Target, a DUF2795 domain-containing protein from Microbacterium: MRHHSPHTSTLESAAHERLLGTLRSIDYPATKDDLLRIAVLDHLEVPTIDAIHELPTRDYHGISEVLKEIALD

Starting antibody Fv: VH: EVQLVESGGGLVQPGGSLRLSCAASGFTLSDFNMHWVRQAPGKGLEWVASIQFDLGTTYYADSVKGRFTISADTSKNTAYLQMNSLRAEDTAVYYCARLAKGGAFDYWGQGTLVTVSS VL: DIQMTQSPSSLSASVGDRVTITCRASQSISDFLAWYQQKPGKAPKLLIYSASTLQSGVPSRFSGSRSGTDFTLTISSLQPEDFATYYCQQSDSSPKTFGQGTKVEIK

Folding the sequences together gives this model.
């Protein structure tokens, strides 16, 4: 059974690395709207943008705080 | 070649004002977040302010909020730091620095010295 | 604010020595940490970002590692041009904060 092949994990890892690149380029505090705007400008993947939409509406004070709340698998 | 060149430092009395300039070349200023970082003589590095062009937002260290203003003139590819109500503890070399895509400061200017003394 | 505690404050070493500098964050910053080298009268120079990624043009004798909130800069074989002050900086949260620096001096 090959449900989570290394190739599939590599693609998800690439999306995660692009997300990290975007989050590193932001000065904090940042709102959910700020995160969405930068993610769209950086052309992040649709699942990543959807995950940002699911974030609680509040100020985020750092990258680790965003990553703690974001639902990416 | 990427370069950042600060200018505008000098000697000023407490309560006075200075405007620092950071002229960028070799890249478009508004493609990056730009920061000011200072270093008091013989001391470590302290972040001061930043401007994020994509969002149109500015950020300040608590020690300078209300007194310093970061801005930019994109037609001149230049960032600025307006420093008002200067205090002795603002004495430092002021660097401008570019935030790299990797989240660290990959290019710094040579710095400009601000001395606040009566 | 996240405090970055750097140790030692200074050290003396000879050319060829292995040098280790540590930095501890006051809370989790994941691997969002950078290391800088600064020589007198000069601006800081980026060495390592993301805790362990070597900046382009930096010699491979420099390396970085992380264990939890403890971060290490290692110079595997110290060279004459490596005598400088080294700073860590957390890049996770605002305000971005630096360690107090470690001065590496000739023995």
């Amino acid at each position: 059974m090959r449900h989570h092949s290394p190739h599939t994990s590599t693609l998800e890892s690439a999306a995660h690395e692009r997300l990290l690149g975007t989050l590193r380029s932001i000065d904090y505090p940042a709102t959910k709207d700020d995160l969405l705007r930068i993610a769209v400008l950086d052309h992040l993947e649709v699942p990543t943008i959807d995950a940002i939409h699911e974030l609680p509406t509040r100020d985020y004070h750092g990258i680790s705080e965003v990553l703690k709340e974001i639902a990416l698998d | 070649e990427v370069q950042l060149v600060e200018s505008g430092g000098g000697l000023v009395q407490p309560g006075g004002s200075l405007r620092l300039s950071c002229a960028a070349s070799g890249f478009t200023l508004s493609d990056f977040n730009m920061h000011w970082v200072r270093q008091a003589p013989g001391k470590g590095l302290e972040w001061v302010a930043s401007i994020q062009f994509d969002l149109g937002t500015t950020y300040y260290a608590d020690s300078v909020k209300g007194r310093f203003t970061i801005s930019a003139d994109t037609s001149k590819n230049t960032a600025y730091l307006q420093m008002n109500s200067l205090r002795a503890e603002d004495t430092a070399v002021y660097y401008c620095a570019r935030l790299a895509k990797g989240g660290a400061f990959d290019y710094w200017g040579q710095g400009t010295l601000v001395t606040v003394s009566s | 604010d996240i405090q970055m505690t750097q140790s030692p404050s200074s050290l003396s070493a000879s050319v060829g020595d292995r040098v280790t500098i540590t930095c501890r964050a006051s809370q989790s910053i994941s691997d969002f940490l950078a290391w800088y080298q600064q020589k007198p009268g000069k601006a800081p120079k980026l060495l390592i970002y993301s805790a362990s990624t070597l900046q382009s043009g930096v010699p491979s004798r420099f390396s970085g590692s992380r264990s939890g909130t403890d971060f290490t800069l290692t110079i595997s074989s110290l060279q004459p041009e490596d005598f400088a002050t080294y700073y860590c900086q957390q890049s996770d949260s605002s305000p971005k904060t630096f360690g107090q620096g470690t001065k590496v001096e000739i023995k």

Binder residues carry H: (heavy) or L: (light) and are numbered sequentially along each chain; unprefixed residues are the target's. Initially, the heavy chain covered Ser25 through Pro29 and the helix bearing Ile38, while the light chain met Arg24, Tyr28 and the region around Ile63. All structures and outcomes were computed predictions, not laboratory measurements.

Round 1 changed L:Asp92 to Met. The aspartate had hydrogen-bonded to the backbones of Ile63 and Ser64 and to the Ser64 hydroxyl. The predicted result was a large loss of binding, with no reliable placement on the target. The short carboxylate probably capped the start of this helix, which methionine could not do.

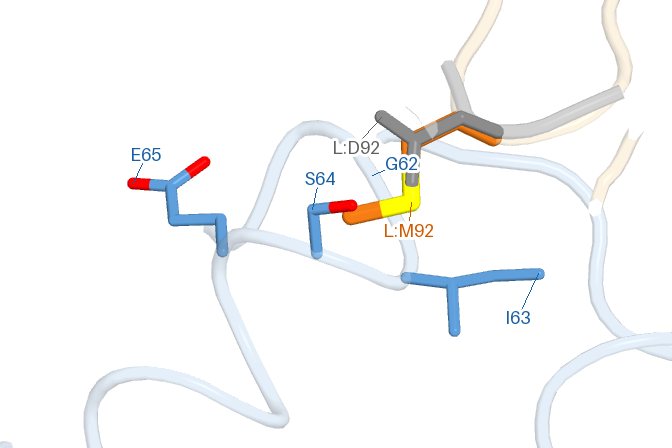
L:Asp92 to Met overlaid on the parent's pose near Ile63 and Ser64, with the old side chain gray, the new one orange and target residues blue. The close-ups each come from a single predicted structure, whose polar contacts are dashed; a bond that most other predictions lack is treated as absent in the text.

Round 2 combined H:Gln52 to Phe with L:Ser94 to Asn. The glutamine had contacted Ile26 and hydrogen-bonded to the Asp27 backbone; the serine had bonded to the Tyr28 and His61 backbones. The variant was modelled to grip far more loosely than the parent. Its pose was uncertain, and either substitution could have disrupted those bonds.

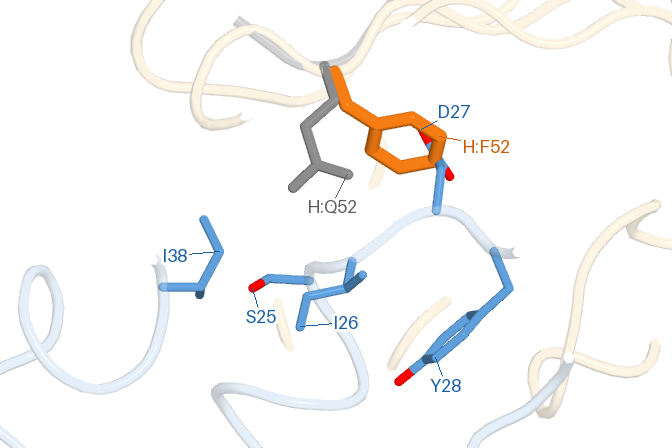
H:Gln52 to Phe overlaid on the parent's pose near Ile26 and Asp27.

Round 3 changed L:Asp92 to Glu, at the hydrogen bonds to Ile63 and Ser64. Predicted affinity went down, and no dependable pose emerged. Because the charge was retained, side-chain length appeared to matter.

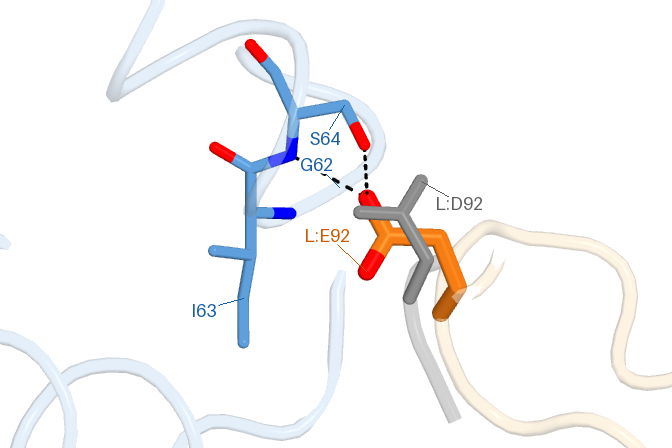
L:Asp92 to Glu beside Gly62, Ile63 and Ser64.

Round 4 changed H:Lys101 to Tyr in CDR-H3, where the lysine had grazed Gly21 and Arg24. Against the parent, it was predicted to win on binding and was carried forward. The ring lay against Gly21, where the lack of a side chain left the helix accessible. Removing a positive charge near Arg24 may have mattered as much as this packing.

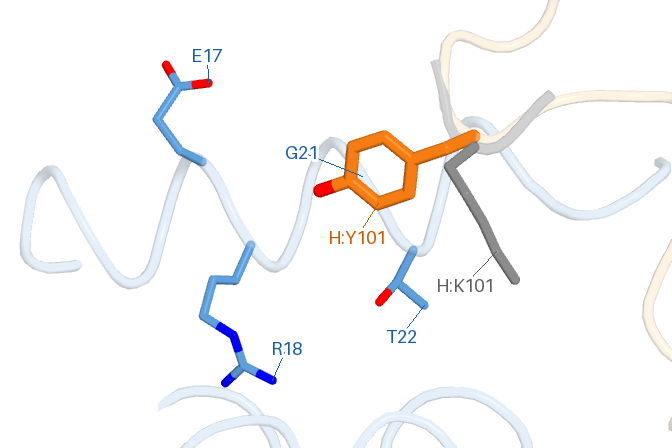
H:Lys101 to Tyr near Arg18, Gly21 and Thr22.

Round 5 changed H:Gln52 to His, at the contact with Ile26 and the Asp27 backbone. The variant was a much weaker predicted binder and could not be placed reliably. A rigid ring probably could not reproduce glutamine's hydrogen-bond geometry.

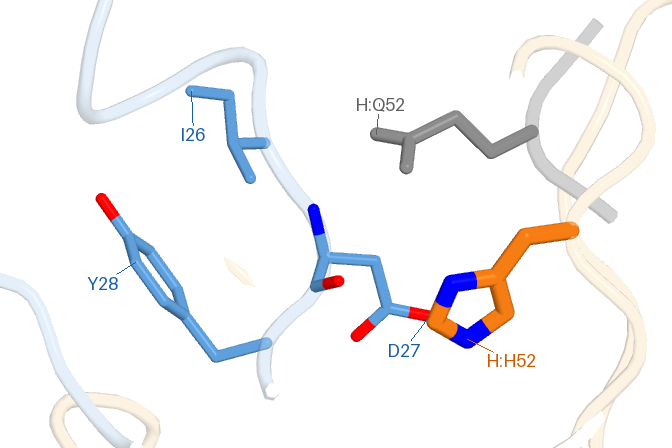
H:Gln52 to His beside Ile26, Asp27 and Tyr28.

Round 6 paired H:Tyr101 to Phe with H:Gly103 to Tyr. The original tyrosine had rested on Gly21, and the glycine had brushed Arg24. The computed result was a large loss of binding. With no trustworthy pose, the lost hydroxyl and the added bulk both remained possible causes.

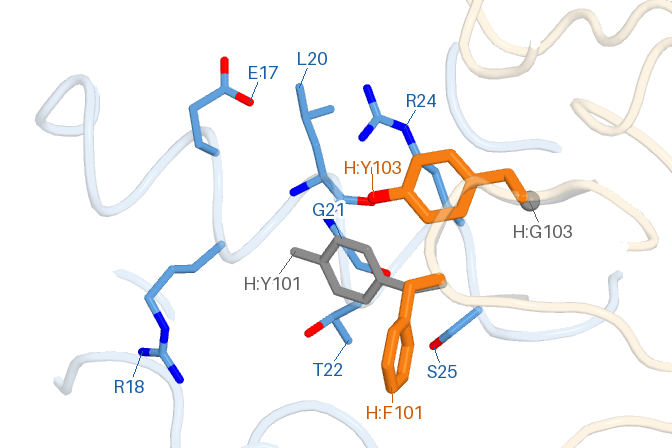
H:Tyr101 to Phe and H:Gly103 to Tyr overlaid on the parent's pose near Gly21 and Arg24.

Round 7 changed H:Gly103 to Leu alone, next to Arg24. The binder was expected to grip far more loosely than the parent, and its pose was unresolved. The loop probably needed glycine's small size or backbone freedom, which could also explain round 6.

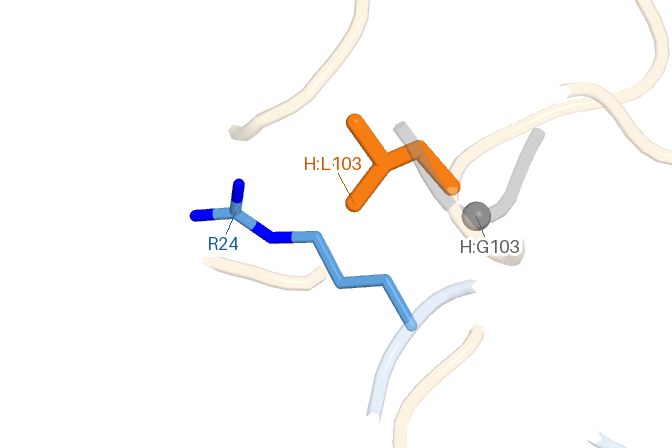
H:Gly103 to Leu overlaid on the parent's pose near Arg24.

Round 8 changed H:Asp54 to Arg in CDR-H2, where the aspartate had lain against Ile38 and Leu41. Predicted affinity went up, and the variant became the parent. Arginine kept the Ile38 contact, hydrogen-bonded to Ser25 and formed a salt bridge with Asp42. H:Tyr101 also gained contacts with Arg24 and Ser25. A long cation likely suited the neighborhood of Asp42 better than another acid.

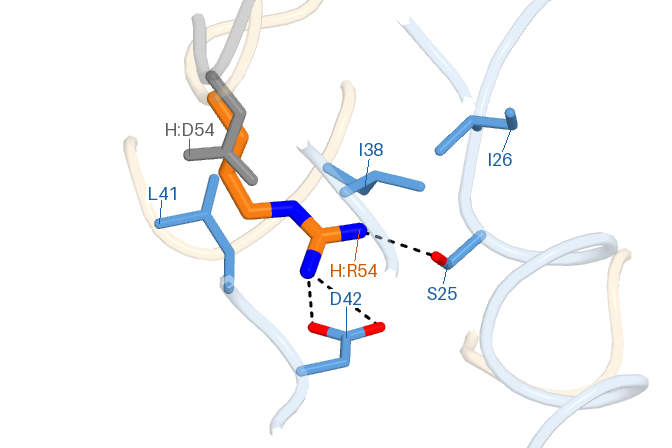
H:Asp54 to Arg among Ser25, Ile38, Leu41 and Asp42.

Round 9 combined H:Asn33 to Asp with L:Asp92 to Tyr. The asparagine had hydrogen-bonded to Asp27 and the Ser25 backbone, and the aspartate to Ile63 and Ser64. The pair was predicted to lose heavily to the parent, with no reliable pose. Repulsion from Asp27 and loss of the helix cap were both plausible reasons.

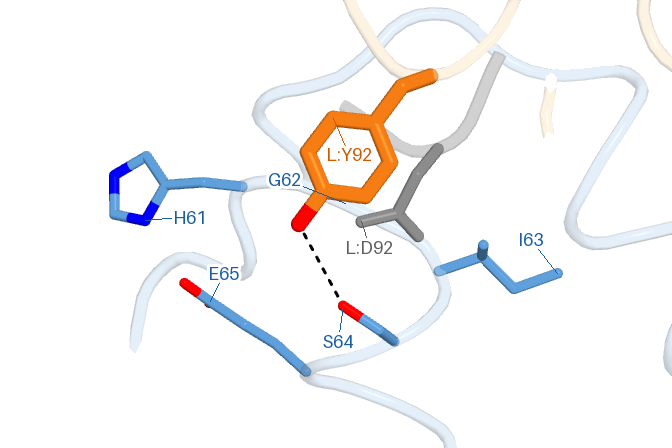
L:Asp92 to Tyr near Gly62, Ile63 and Ser64.

Round 10 changed H:Tyr59 to Asp. The tyrosine had covered Asp27, Tyr28 and Pro29 and bonded to the Pro29 backbone. The variant was a weaker predicted binder. Aspartate scarcely reached Tyr28 and Pro29, and the bond from H:Ser50 to Asp27 disappeared amid other shifts. A short acid probably fitted poorly against this already acidic loop.

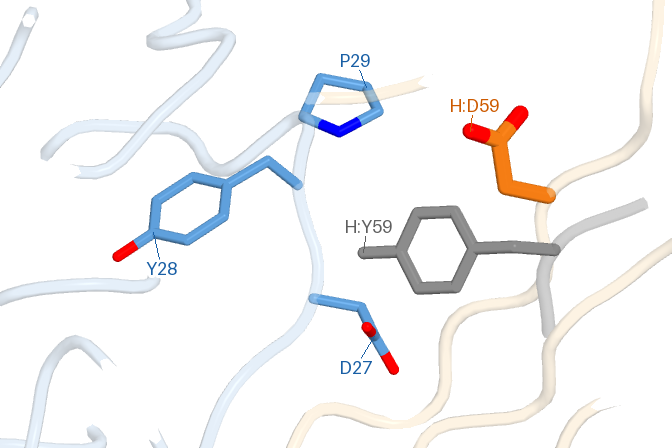
H:Tyr59 to Asp beside Asp27, Tyr28 and Pro29.

Round 11 changed L:Ser28 to Leu, at a glancing contact with Ser64. The predicted result was essentially no change in binding, and the parent was kept. Leucine made equally little contact, suggesting a peripheral position.

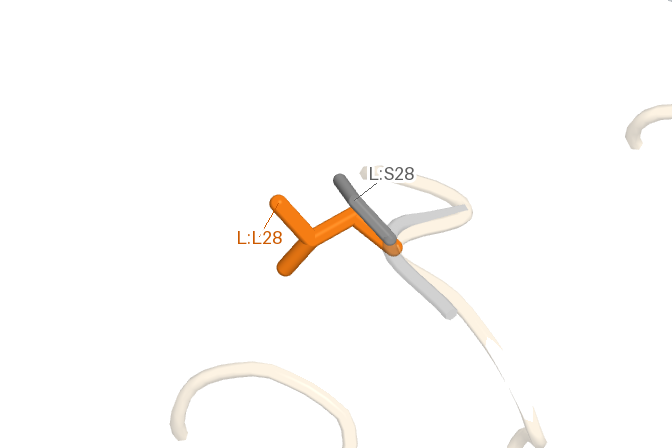
L:Ser28 to Leu, with no target residue close enough to draw.

Round 12 changed H:Tyr101 to Thr. The tyrosine had leaned on Ser25 and bonded through its backbone to Arg24. The variant was modelled to grip about as tightly as the parent, which was retained. Threonine only skimmed Gly21 and Arg24, so the gain in round 4 may have owed more to removing lysine than to adding a ring.

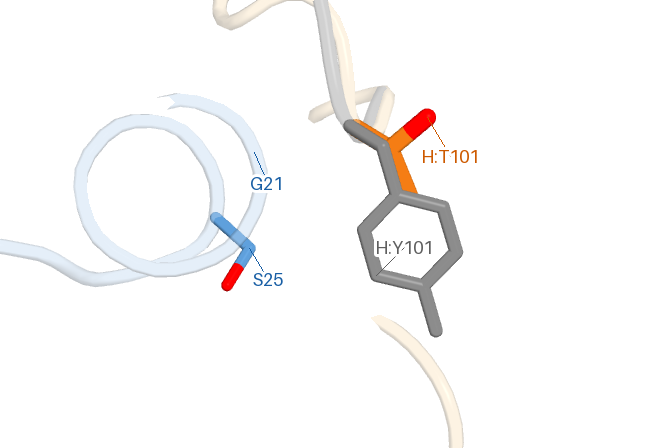
H:Tyr101 to Thr near Gly21 and Ser25.

Round 13 changed H:Ser50 to Arg, replacing a hydrogen-bond partner of Asp27. Computed affinity went down. Arginine lay against Asp27 and bonded to the Tyr28 backbone, and L:Lys96 gained a salt bridge with Asp27. However, H:Tyr59 lost its packing against Asp27 and Tyr28, suggesting that the larger residue crowded its neighbor.

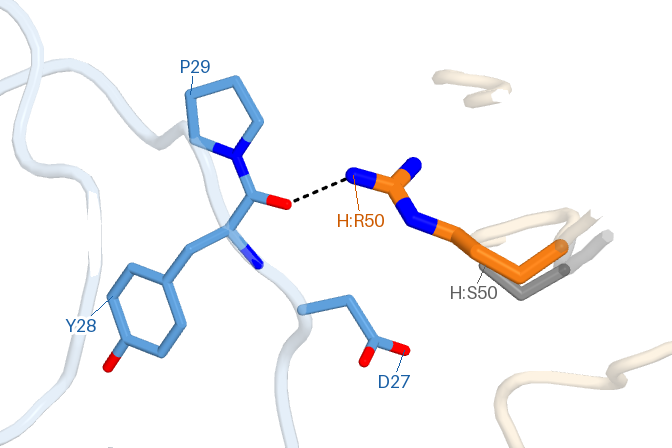
H:Ser50 to Arg beside Asp27, Tyr28 and Pro29.

Round 14 changed H:Leu99 to Pro, where the leucine had rested against Ser25. It was predicted to lose to the parent by a wide margin. Proline made no consistent contact, and H:Tyr101 lost its hold on Arg24 and Ser25, possibly because CDR-H3 was distorted.

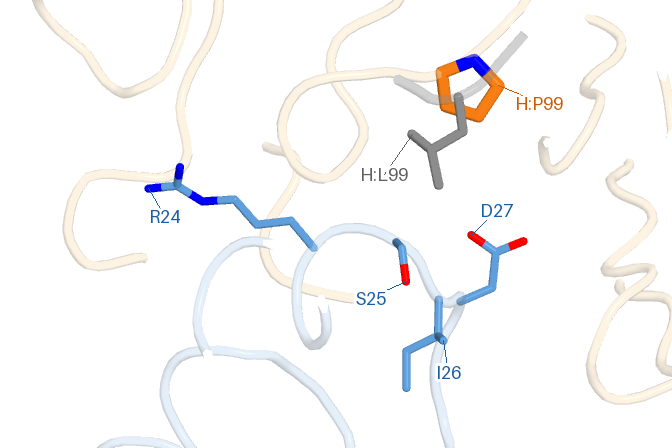
H:Leu99 to Pro near Arg24, Ser25 and Ile26.

Round 15 paired H:Asn33 to Val with H:Gly102 to Asn. The original asparagine had bonded to Ser25 and Asp27, and the glycine had grazed Arg24. The variant was a stronger predicted binder and became the parent. Valine and H:Leu99 met Ile26, H:Arg54 reached Leu41, and H:Tyr101 hydrogen-bonded to Asp42, although H:His35 lost its bond to Asp27. H:Asn102 still only grazed Arg24. Hydrophobic packing around Ile26 may have helped, but neither substitution was tested alone.

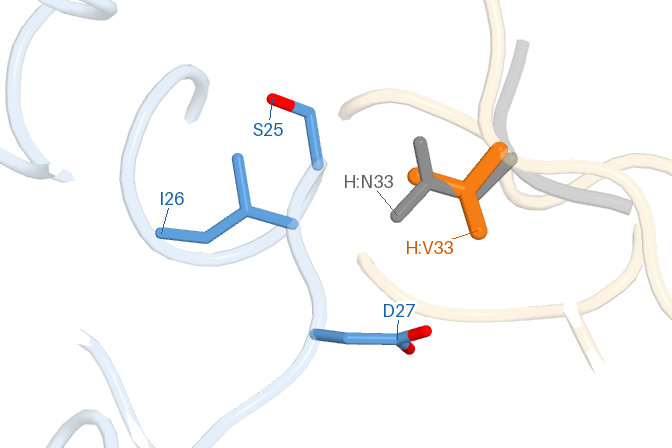
H:Asn33 to Val beside Ser25, Ile26 and Asp27.

Round 16 combined H:Tyr59 to Glu with L:Phe32 to Ile. The tyrosine had contacted Asp27 and Pro29; the phenylalanine had spanned Leu20, Arg24, Ile63 and Leu67. The predicted result was a loss of binding. Glutamate touched only Pro29 and isoleucine only Ile63, so reduced coverage at either site could have been responsible.

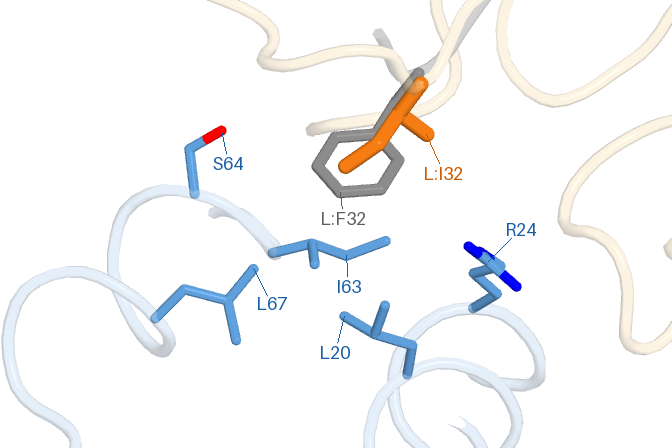
L:Phe32 to Ile among Leu20, Arg24, Ile63 and Leu67.

The best design came from round 15 and was predicted to bind far better than the starting Fv. It carried H:Asn33 to Val, H:Asp54 to Arg, H:Lys101 to Tyr and H:Gly102 to Asn.

Final sequence: VH: EVQLVESGGGLVQPGGSLRLSCAASGFTLSDFVMHWVRQAPGKGLEWVASIQFRLGTTYYADSVKGRFTISADTSKNTAYLQMNSLRAEDTAVYYCARLAYNGAFDYWGQGTLVTVSS VL: DIQMTQSPSSLSASVGDRVTITCRASQSISDFLAWYQQKPGKAPKLLIYSASTLQSGVPSRFSGSRSGTDFTLTISSLQPEDFATYYCQQSDSSPKTFGQGTKVEIK

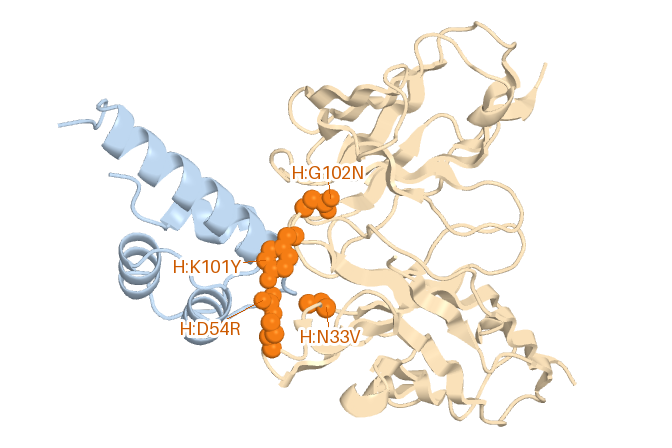
The final complex, with the target pale blue, the binder pale orange and the substituted side chains as orange spheres.

Overall, the predictions favored closely fitted polar groups at the target's exposed backbone: L:Asp92 at Ile63 and Ser64, and H:Gln52 at Asp27. They also favored a small H:Ser50 beside an aromatic H:Tyr59, a long cation at H:54 facing Asp42, and an uncharged residue at H:101. Nonpolar contacts came from H:Val33 and H:Leu99 at Ile26, H:Leu55 at Ile38, and L:Phe32 around Ile63, although only H:Leu99 among these was varied alone. The changes to avoid were lengthening or neutralizing L:Asp92, rings at H:52, bulk at H:50 or H:103, an acid at H:59, and proline at H:99.